The target is a DUF2267 domain-containing protein from Glycomyces.

Target sequence, possibly a single domain of the protein: MNEPAIFRDAIRAVAFGDGATARRIHDDLDEAAHERLFAFAIAVMSVCIEHRFAEDATHEAFRAFANEMREDFRDADPPPKPLAVEVVLRGFAGEDHLLDEIPVEDQTVLRYPLIRKIVADDPELQAGFDGVLDQAEALLEAWAEQEP

Starting minibinder sequence: MSPSELLAFVIALLRVYTSLVRQPPNSPFVQRVKRFIRGLLKNRIKYLEKLLDEDDDDDDDDDDDDYFTKDEKKFLKKKLKKAKKKFKKILKKN

In silico complex, binder last:
Amino acid sequence: MNEPAIFRDAIRAVAFGDGATARRIHDDLDEAAHERLFAFAIAVMSVCIEHRFAEDATHEAFRAFANEMREDFRDADPPPKPLAVEVVLRGFAGEDHLLDEIPVEDQTVLRYPLIRKIVADDPELQAGFDGVLDQAEALLEAWAEQEP
Amino acid sequence: MSPSELLAFVIALLRVYTSLVRQPPNSPFVQRVKRFIRGLLKNRIKYLEKLLDEDDDDDDDDDDDDYFTKDEKKFLKKKLKKAKKKFKKILKKN
């Protein structure tokens, strides 16, 4: 079984809006694999957030982005909550104490929408998405060691 | 999300955090990820503790609770306690 390739395919499907492929891969994973995929998704999301806000990680930039996400995903089930988006972004930027202020579920559901939105808005990330996945894998070096 | 799923995510994040703190000092980006994962762990452990304690204390609605049996709850509490202990140990090591 080539779990790293499967996880890369799953996250790529999410990032490019291929819901059918994403769903198919997720349905084939057992519980333990879902746990490991969750960790990889957080790593990919972190790489995406870092790239998106490299030039401007201000409070105003995060708020504007949160408002864009609300509009872009207004039909999602559930739709992202702008305050939760701001909290995740500010938490990543250094205010991690804010993560206590928003329900866990409102934060957790954002991992895939954040990846999707950031990639959809950035042709450079689209063209180099394998590089994003490589960075996430490198970030989780111990991940590879735990799953030879 | 069920308490069992949330605990599984805590365990997954803890494995990642353990590995991240073993890596040499590095870029500001890696430091942000470590801090973020720490925050996620802290928040989820706290939430899960509250969820399991409140359920324990309640309430005698006494039909099959949809969420978990008495044995499942005891098992989840035990696993959470172990995860929390490991997390605290890692935090002390910086």

All structures and binding outcomes here are predictions from modeled complexes of binder and target, and none has been measured.

## Variant 1: position 16

For Val16Leu, predicted binding to the target is higher than for the starting design. Binder residue 16, in helix 1, rests against the target's Leu140 before and after the swap, while the binder's nearby Leu13 gains a contact with target Ile42. Leucine reaches farther than valine and favors a helix, so it may fit this hydrophobic patch more snugly. This variant becomes the parent sequence, on which the next swaps are made.

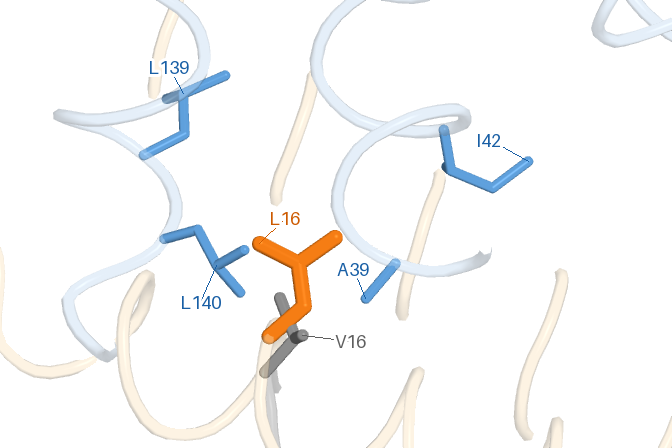
Val16Leu, with the old side chain in gray, the new one in orange, and target residues Ala39, Ile42, Leu139 and Leu140 in blue. The close-ups each come from a single predicted structure, whose polar contacts are dashed; the text follows the consensus of the predictions, so the two can differ.

## Variant 2: positions 8, 36 and 44

Should the binder carry Ala8Arg/Phe36Val/Arg44Glu, its affinity is predicted to fall sharply. In helix 2, Phe36 lies against the target's Met45, Val88, Gly91, Phe92 and Leu99, and the smaller valine no longer reaches Met45 or Val88. Glu44 loses arginine's hydrogen bonds to target Gln107 and Thr108. Either loss could outweigh the contact that Arg8 adds with target His34. The parent sequence stays.

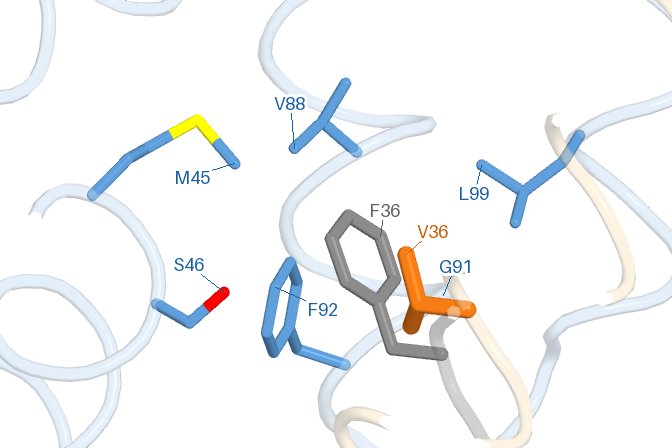
Phe36Val among target Met45, Val88, Gly91, Phe92 and Leu99.

## Variant 3: position 18

Taken alone, the Thr18Ala variant may well bind about as tightly as the parent sequence, by prediction. Neither side chain at this helix 1 position makes a lasting contact with the target, which probably explains the indifference. Thr18 is retained.

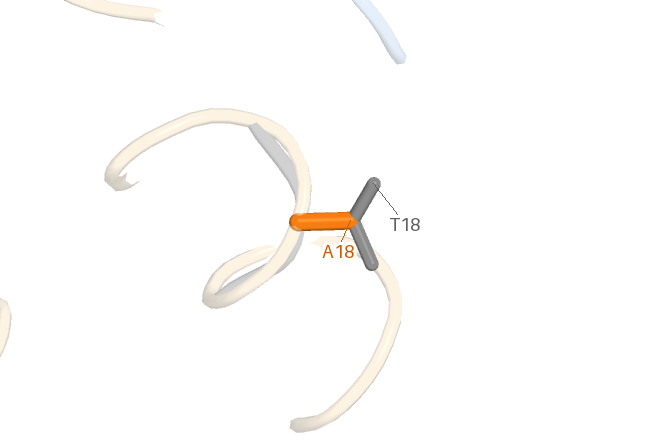
Thr18Ala, with no target residue near enough to show.

## Variant 4: positions 22, 29 and 47

The Arg22Asn/Phe29Trp/Tyr47Asn variant loses much of its predicted affinity and is dropped. It has no reliable modeled position on the target, so the old contacts are the only clues. Arg22 forms a salt bridge with target Glu145, Tyr47 touches target Val104 and hydrogen bonds to Glu105, and Phe29 nestles among the target's Ser46, Val47, Glu50, Phe92 and Leu139. The short, neutral asparagines may forfeit their positions' contacts, and tryptophan may be too bulky.

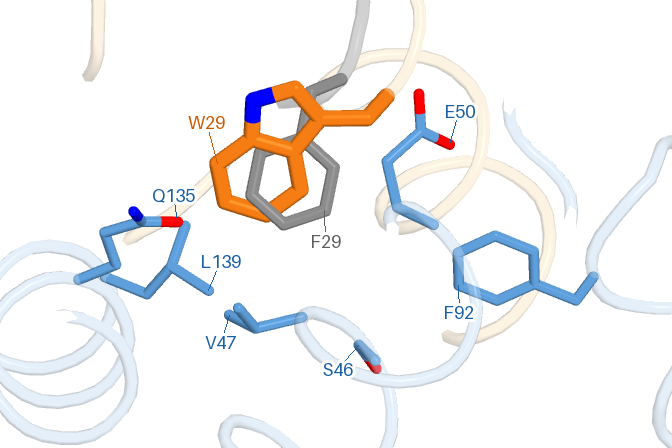
Phe29Trp beside target Ser46, Val47, Glu50, Phe92 and Leu139.

## Variant 5: positions 8, 36, 39 and 43

In the model, Ala8Arg/Phe36Asn/Gly39His/Asn43Tyr looks like a far worse binder than the parent sequence, which stays. The complex is too uncertain to read. Asparagine would put a polar group into the hydrophobic site of binder Phe36, while histidine and tyrosine could crowd helix 2 where it passes the target's Asp96 and Leu99.

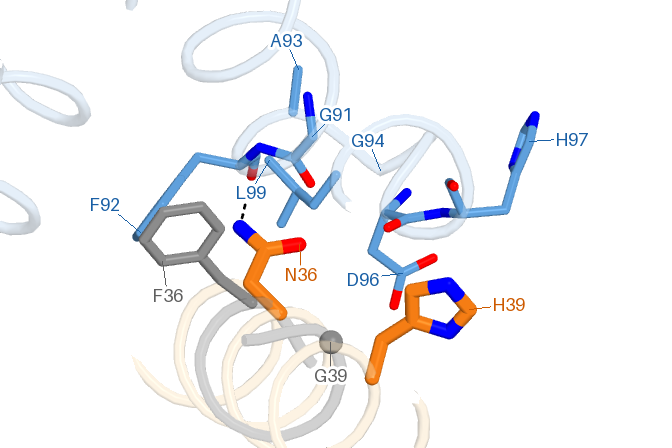
Phe36Asn/Gly39His near target Gly91, Phe92, Asp96 and Leu99.

## Variant 6: positions 8, 22, 43 and 47

For Ala8Glu/Arg22Gln/Asn43Arg/Tyr47Glu, computed binding is much lower. Gln22 trades the salt bridge with target Glu145 for a hydrogen bond to Gln146. Arg43 leans on target Asp100 but lacks asparagine's hydrogen bonds to that residue and the Leu99 backbone. Glu47 loses tyrosine's hold on target Val104 and Glu105, perhaps because the two glutamates repel. The variant is set aside.

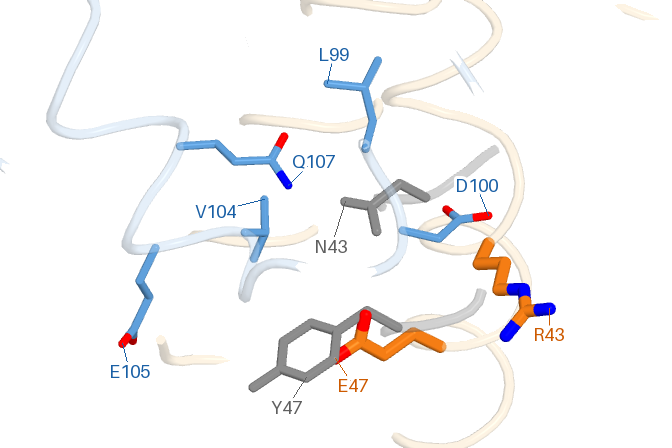
Asn43Arg/Tyr47Glu with target Leu99, Asp100, Val104 and Glu105.

## Variant 7: positions 13, 20, 32 and 40

Should the binder carry Leu13His/Leu20Tyr/Arg32Gln/Leu40Trp, its affinity is expected to drop steeply. No dependable binding arrangement emerges. In the parent sequence, which stays, Leu13 meets target Phe38 and Ile42, Leu20 meets target Leu139, and Leu40 meets target Leu99. Bulkier or more polar rings may fit these greasy spots poorly, and Gln32 cannot keep arginine's salt bridge to target Glu50.

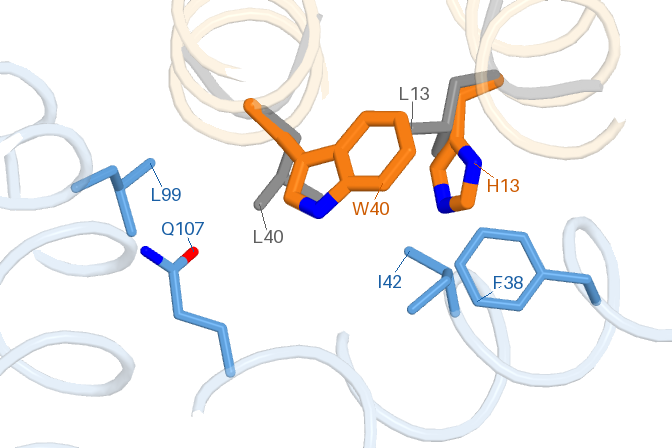
Leu13His/Leu40Trp laid onto the parent's pose, with target Phe38, Ile42, Leu99 and Gln107.

## Variant 8: positions 9, 20 and 37

The Phe9Tyr/Leu20Gln/Ile37Pro variant is predicted to bind far less tightly than the parent sequence. It cannot be placed with confidence and is dropped. Ile37 only grazes target Ile42, but proline lacks a backbone hydrogen bond donor and could kink helix 2. The other swaps add polarity where binder Phe9 meets target Phe38 and binder Leu20 meets target Leu139.

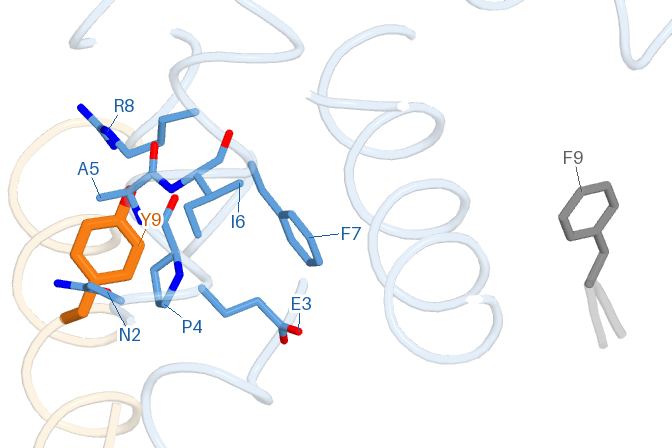
Phe9Tyr laid onto the parent's pose, with target residues Asn2 through Arg8.

## Variant 9: positions 8, 23, 39 and 43

The Ala8Glu/Gln23Leu/Gly39Ala/Asn43Gln variant gains predicted affinity. Gln43, a carbon longer than asparagine, keeps the hydrogen bond to the target's Leu99 backbone and exchanges the one to Asp100 for bonds to the Ile102 backbone and Gln107. Binder Ala39 settles against target Asp96 and may steady helix 2.

In the binder's loop, Leu23 replaces a hydrogen bond to the backbone of target Leu139 with packing against that residue. Glu8 sits near the like charge of target Glu31, so it may be a passenger. No swap can be credited alone, and all four enter the parent sequence.

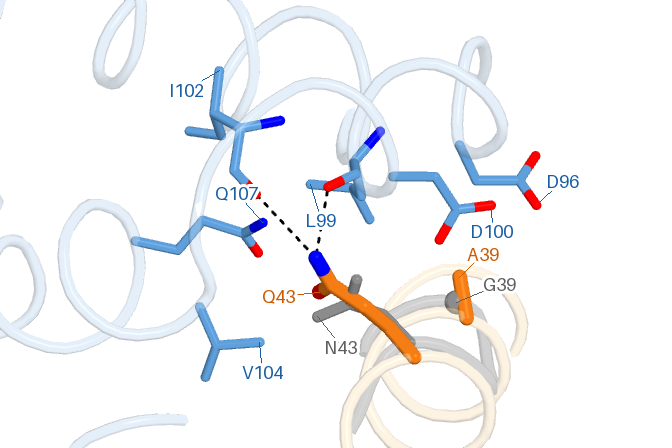
Gly39Ala/Asn43Gln with target Asp96, Leu99, Asp100, Ile102, Val104 and Gln107.

## Variant 10: positions 15, 20, 36 and 44

As modeled, Arg15His/Leu20Gln/Phe36Ala/Arg44Gln looks like a much worse binder than the new parent sequence, and it is not kept. Its placement is unresolved. Alanine removes the ring that covers target Met45, Phe92 and Leu99, and Gln20 offers a polar group to target Leu139. Both seem likelier causes than replacing Arg15, which only brushes target Glu147.

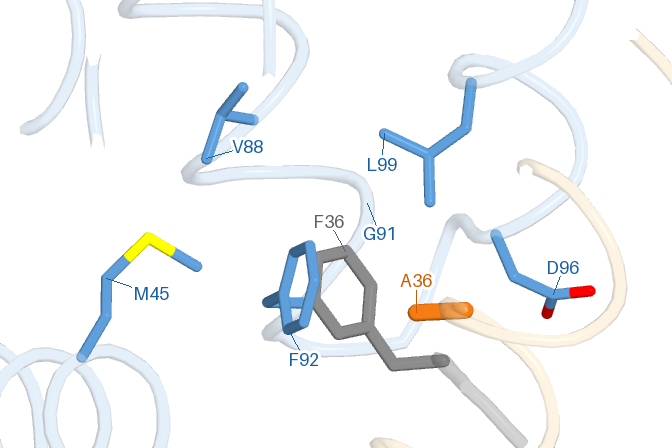
Phe36Ala facing target Met45, Gly91, Phe92 and Leu99.

## Variant 11: positions 6, 13, 30 and 33

For Leu6Phe/Leu13Ile/Val30Leu/Val33Ile, predicted binding is far lower, and the parent sequence stays. There is no trustworthy complex, and the old contacts do not identify a cause. Leu13 fits against target Phe38 and Ile42, and Val33 against target Ser46 and Phe92, while Leu6 and Val30 hardly reach the target. Every swap stays hydrophobic, which suggests that shape matters, at the interface or within the binder's fold.

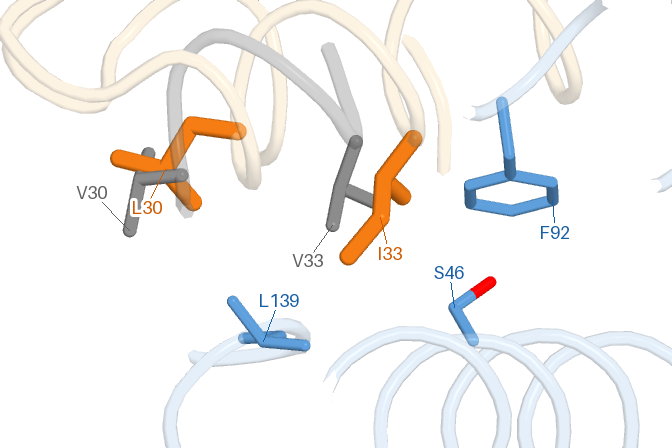
Val30Leu/Val33Ile near target Ser46, Phe92 and Leu139.

## Variant 12: positions 6, 16, 29 and 47

Should the binder carry Leu6Met/Leu16Ile/Phe29Ile/Tyr47Asp, its computed affinity will fall a long way. The variant finds no convincing fit and is discarded. Isoleucine branches close to the backbone, which may spoil the packing of Leu16 with target Ile42 and Leu140, or of Phe29 around target Val47. Asp47 would also replace the ring on target Val104 with a negative charge in an acidic neighborhood.

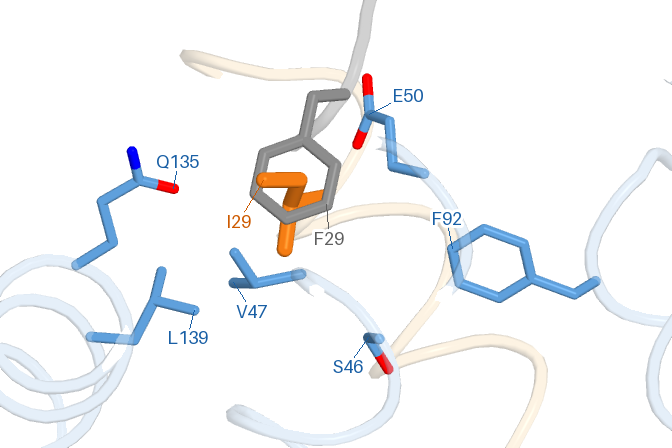
Phe29Ile with target Ser46, Val47, Glu50 and Leu139.

## Variant 13: positions 6, 9, 16 and 18

The Leu6Phe/Phe9Pro/Leu16Phe/Thr18Ser variant is expected to bind much less tightly than the parent sequence, which stays. Phe16 spreads across the target's Ile42, Ala43, Leu139 and Leu140, while Phe6 and Ser18 make no stable contact. Pro9 scarcely reaches target Phe38 and may distort helix 1, a cost that broader packing elsewhere might not repay.

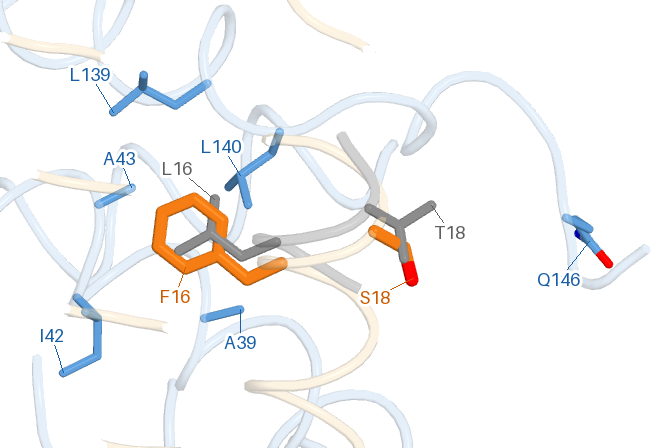
Leu16Phe/Thr18Ser with target Ile42, Ala43, Leu139 and Leu140.

## Variant 14: positions 8, 12, 15 and 29

The Glu8Arg/Ala12Gly/Arg15Ala/Phe29Leu variant roughly keeps its predicted affinity. Arg8 turns the like-charge pairing with target Glu31 into a salt bridge. However, Gly12 gives up most of alanine's packing, Ala15 makes no steady contact, and Leu29 holds target Val47 and Glu50 but loses Ser46 and Leu139. Gains and losses may cancel, and the parent sequence is unchanged.

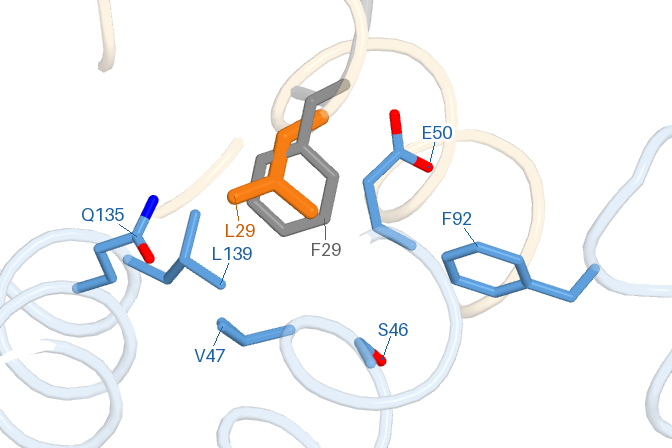
Phe29Leu beside target Ser46, Val47, Glu50 and Leu139.

## Variant 15: positions 9, 19, 22 and 36

By prediction, Phe9Tyr/Ser19Ile/Arg22Leu/Phe36Ile looks like a far poorer binder than the parent sequence. Its binding geometry is uncertain, and it is dropped. Isoleucine's side chain cannot reproduce the hydrogen bonds from Ser19 to the backbone of target Leu139 and Glu141, and Leu22 cannot form a salt bridge with target Glu145. Losing the binder's Phe36 ring may add to the damage.

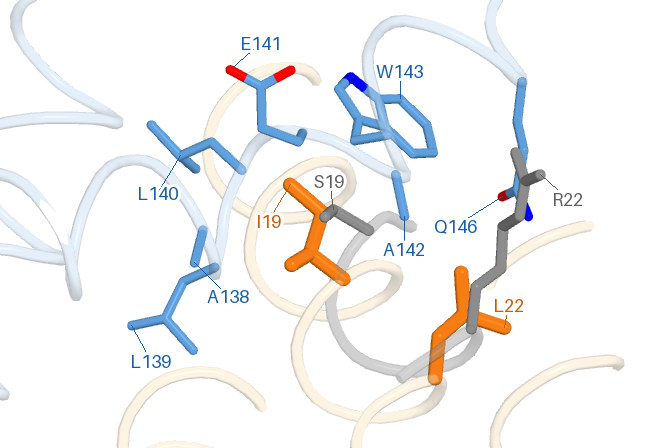
Ser19Ile/Arg22Leu alongside target Leu139, Leu140, Glu141 and Gln146.

## Variant 16: positions 9, 35 and 36

For Phe9Leu/Arg35Ser/Phe36Trp, modeled binding is much lower. Ser35 hydrogen bonds to target Asp96 but loses arginine's salt bridge there and its bond to the Gly94 backbone. Leu9 keeps target Phe38 but not Thr108. Trp36 newly reaches target Ile42 and Val88 while leaving Leu99, so a larger ring need not fit better. The parent sequence stays.

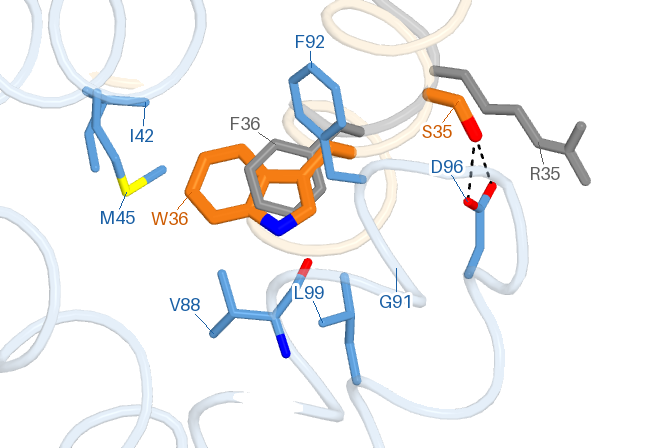
Arg35Ser/Phe36Trp with target Ile42, Met45, Val88, Phe92, Asp96 and Leu99.

## Variant 17: position 4

Should the binder carry Ser4Phe, its affinity is predicted to hold about steady. Ser4, early in helix 1, only skims target Glu31, and phenylalanine finds no lasting partner. A hydrophobic ring seems to offer little at this polar edge, and Ser4 is retained.

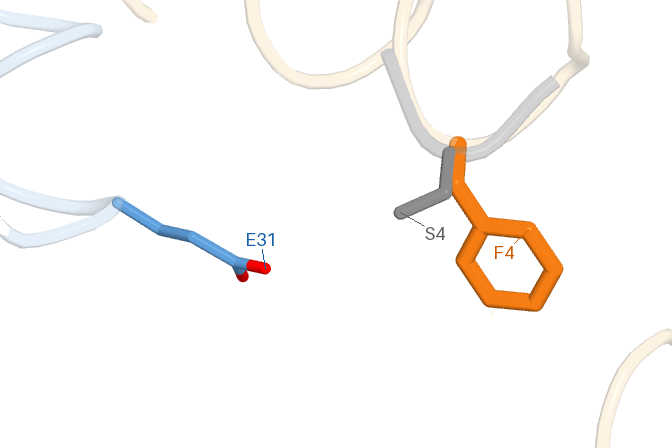
Ser4Phe near target Glu31.

## Variant 18: positions 9, 12 and 15

Taken as a whole, the Phe9Ala/Ala12Gly/Arg15Ile variant is predicted to bind more tightly than the parent sequence. Where Arg15 only brushes target Glu147, Ile15 rests on the target's Arg36 and Ala39. Ala9 still touches target Phe38, though not Thr108, and Gly12 makes only faint contact.

Elsewhere, binder Leu16 gains target Ala43, binder Glu8 leaves target Glu31, and Lys79 in the binder's helix 3 forms a salt bridge with target Glu35. Smaller side chains at 9 and 12 may let helix 1 settle differently, though no swap is tested alone. All three are carried forward.

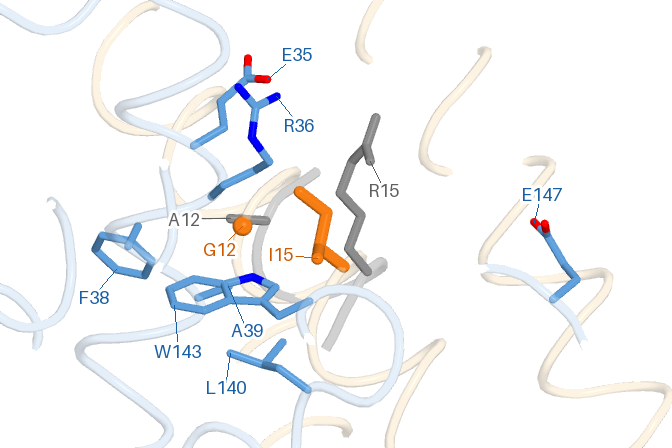
Ala12Gly/Arg15Ile with target Glu35, Arg36, Phe38, Ala39 and Glu147.

## What this target wants

The best design is variant 18, which combines Ala8Glu/Phe9Ala/Ala12Gly/Arg15Ile/Val16Leu/Gln23Leu/Gly39Ala/Asn43Gln and is predicted to bind far better than the starting design.

Its sequence: MSPSELLEAVIGLLILYTSLVRLPPNSPFVQRVKRFIRALLKQRIKYLEKLLDEDDDDDDDDDDDDYFTKDEKKFLKKKLKKAKKKFKKILKKN

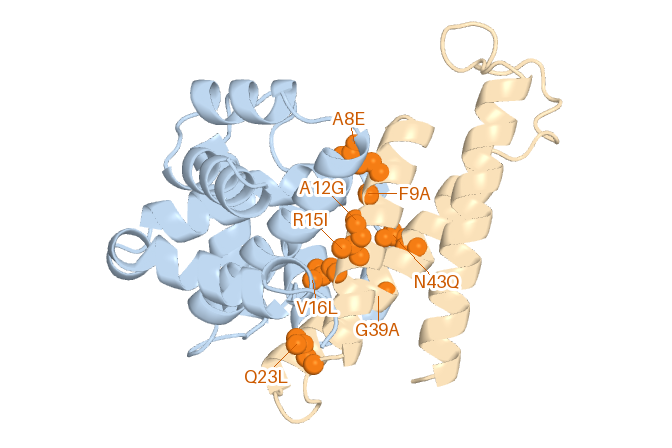
The final complex, with the target in pale blue, the binder in pale orange, and side chains that differ from the start as orange spheres.

The predictions favor a closely fitted hydrophobic face built from two helices. On helix 1 and the following loop, Leu13, Ile15, Leu16, Leu20 and Leu23 cover the target's Phe38, Ala39, Ile42, Leu139 and Leu140, with small residues accepted at binder positions 9 and 12. Leucine at 16 is the only gain traced to a single swap. On helix 2, Phe29, Val33, Phe36 and Leu40 cover the surface around target Val47, Phe92 and Leu99. Every variant that replaces Phe36 fares far worse, though always with other swaps present, whereas position 29 tolerates leucine in one combination.

Around that face, the predictions favor polar side chains of the right reach. Binder Ser19 and Gln43 hydrogen bond to the target's backbone, Arg44 to target Thr108, and Tyr47 to target Glu105. Binder Arg32, Arg35 and Lys79 pair with the target's Glu50, Asp96 and Glu35, respectively.

The swaps tried at binder positions 4 and 18 change little. Judging from combined swaps, the predictions disfavor prolines within the helices, polar residues at 13, 20 or 36, short or acidic replacements for Tyr47, and giving up salt bridges to the target's acidic residues.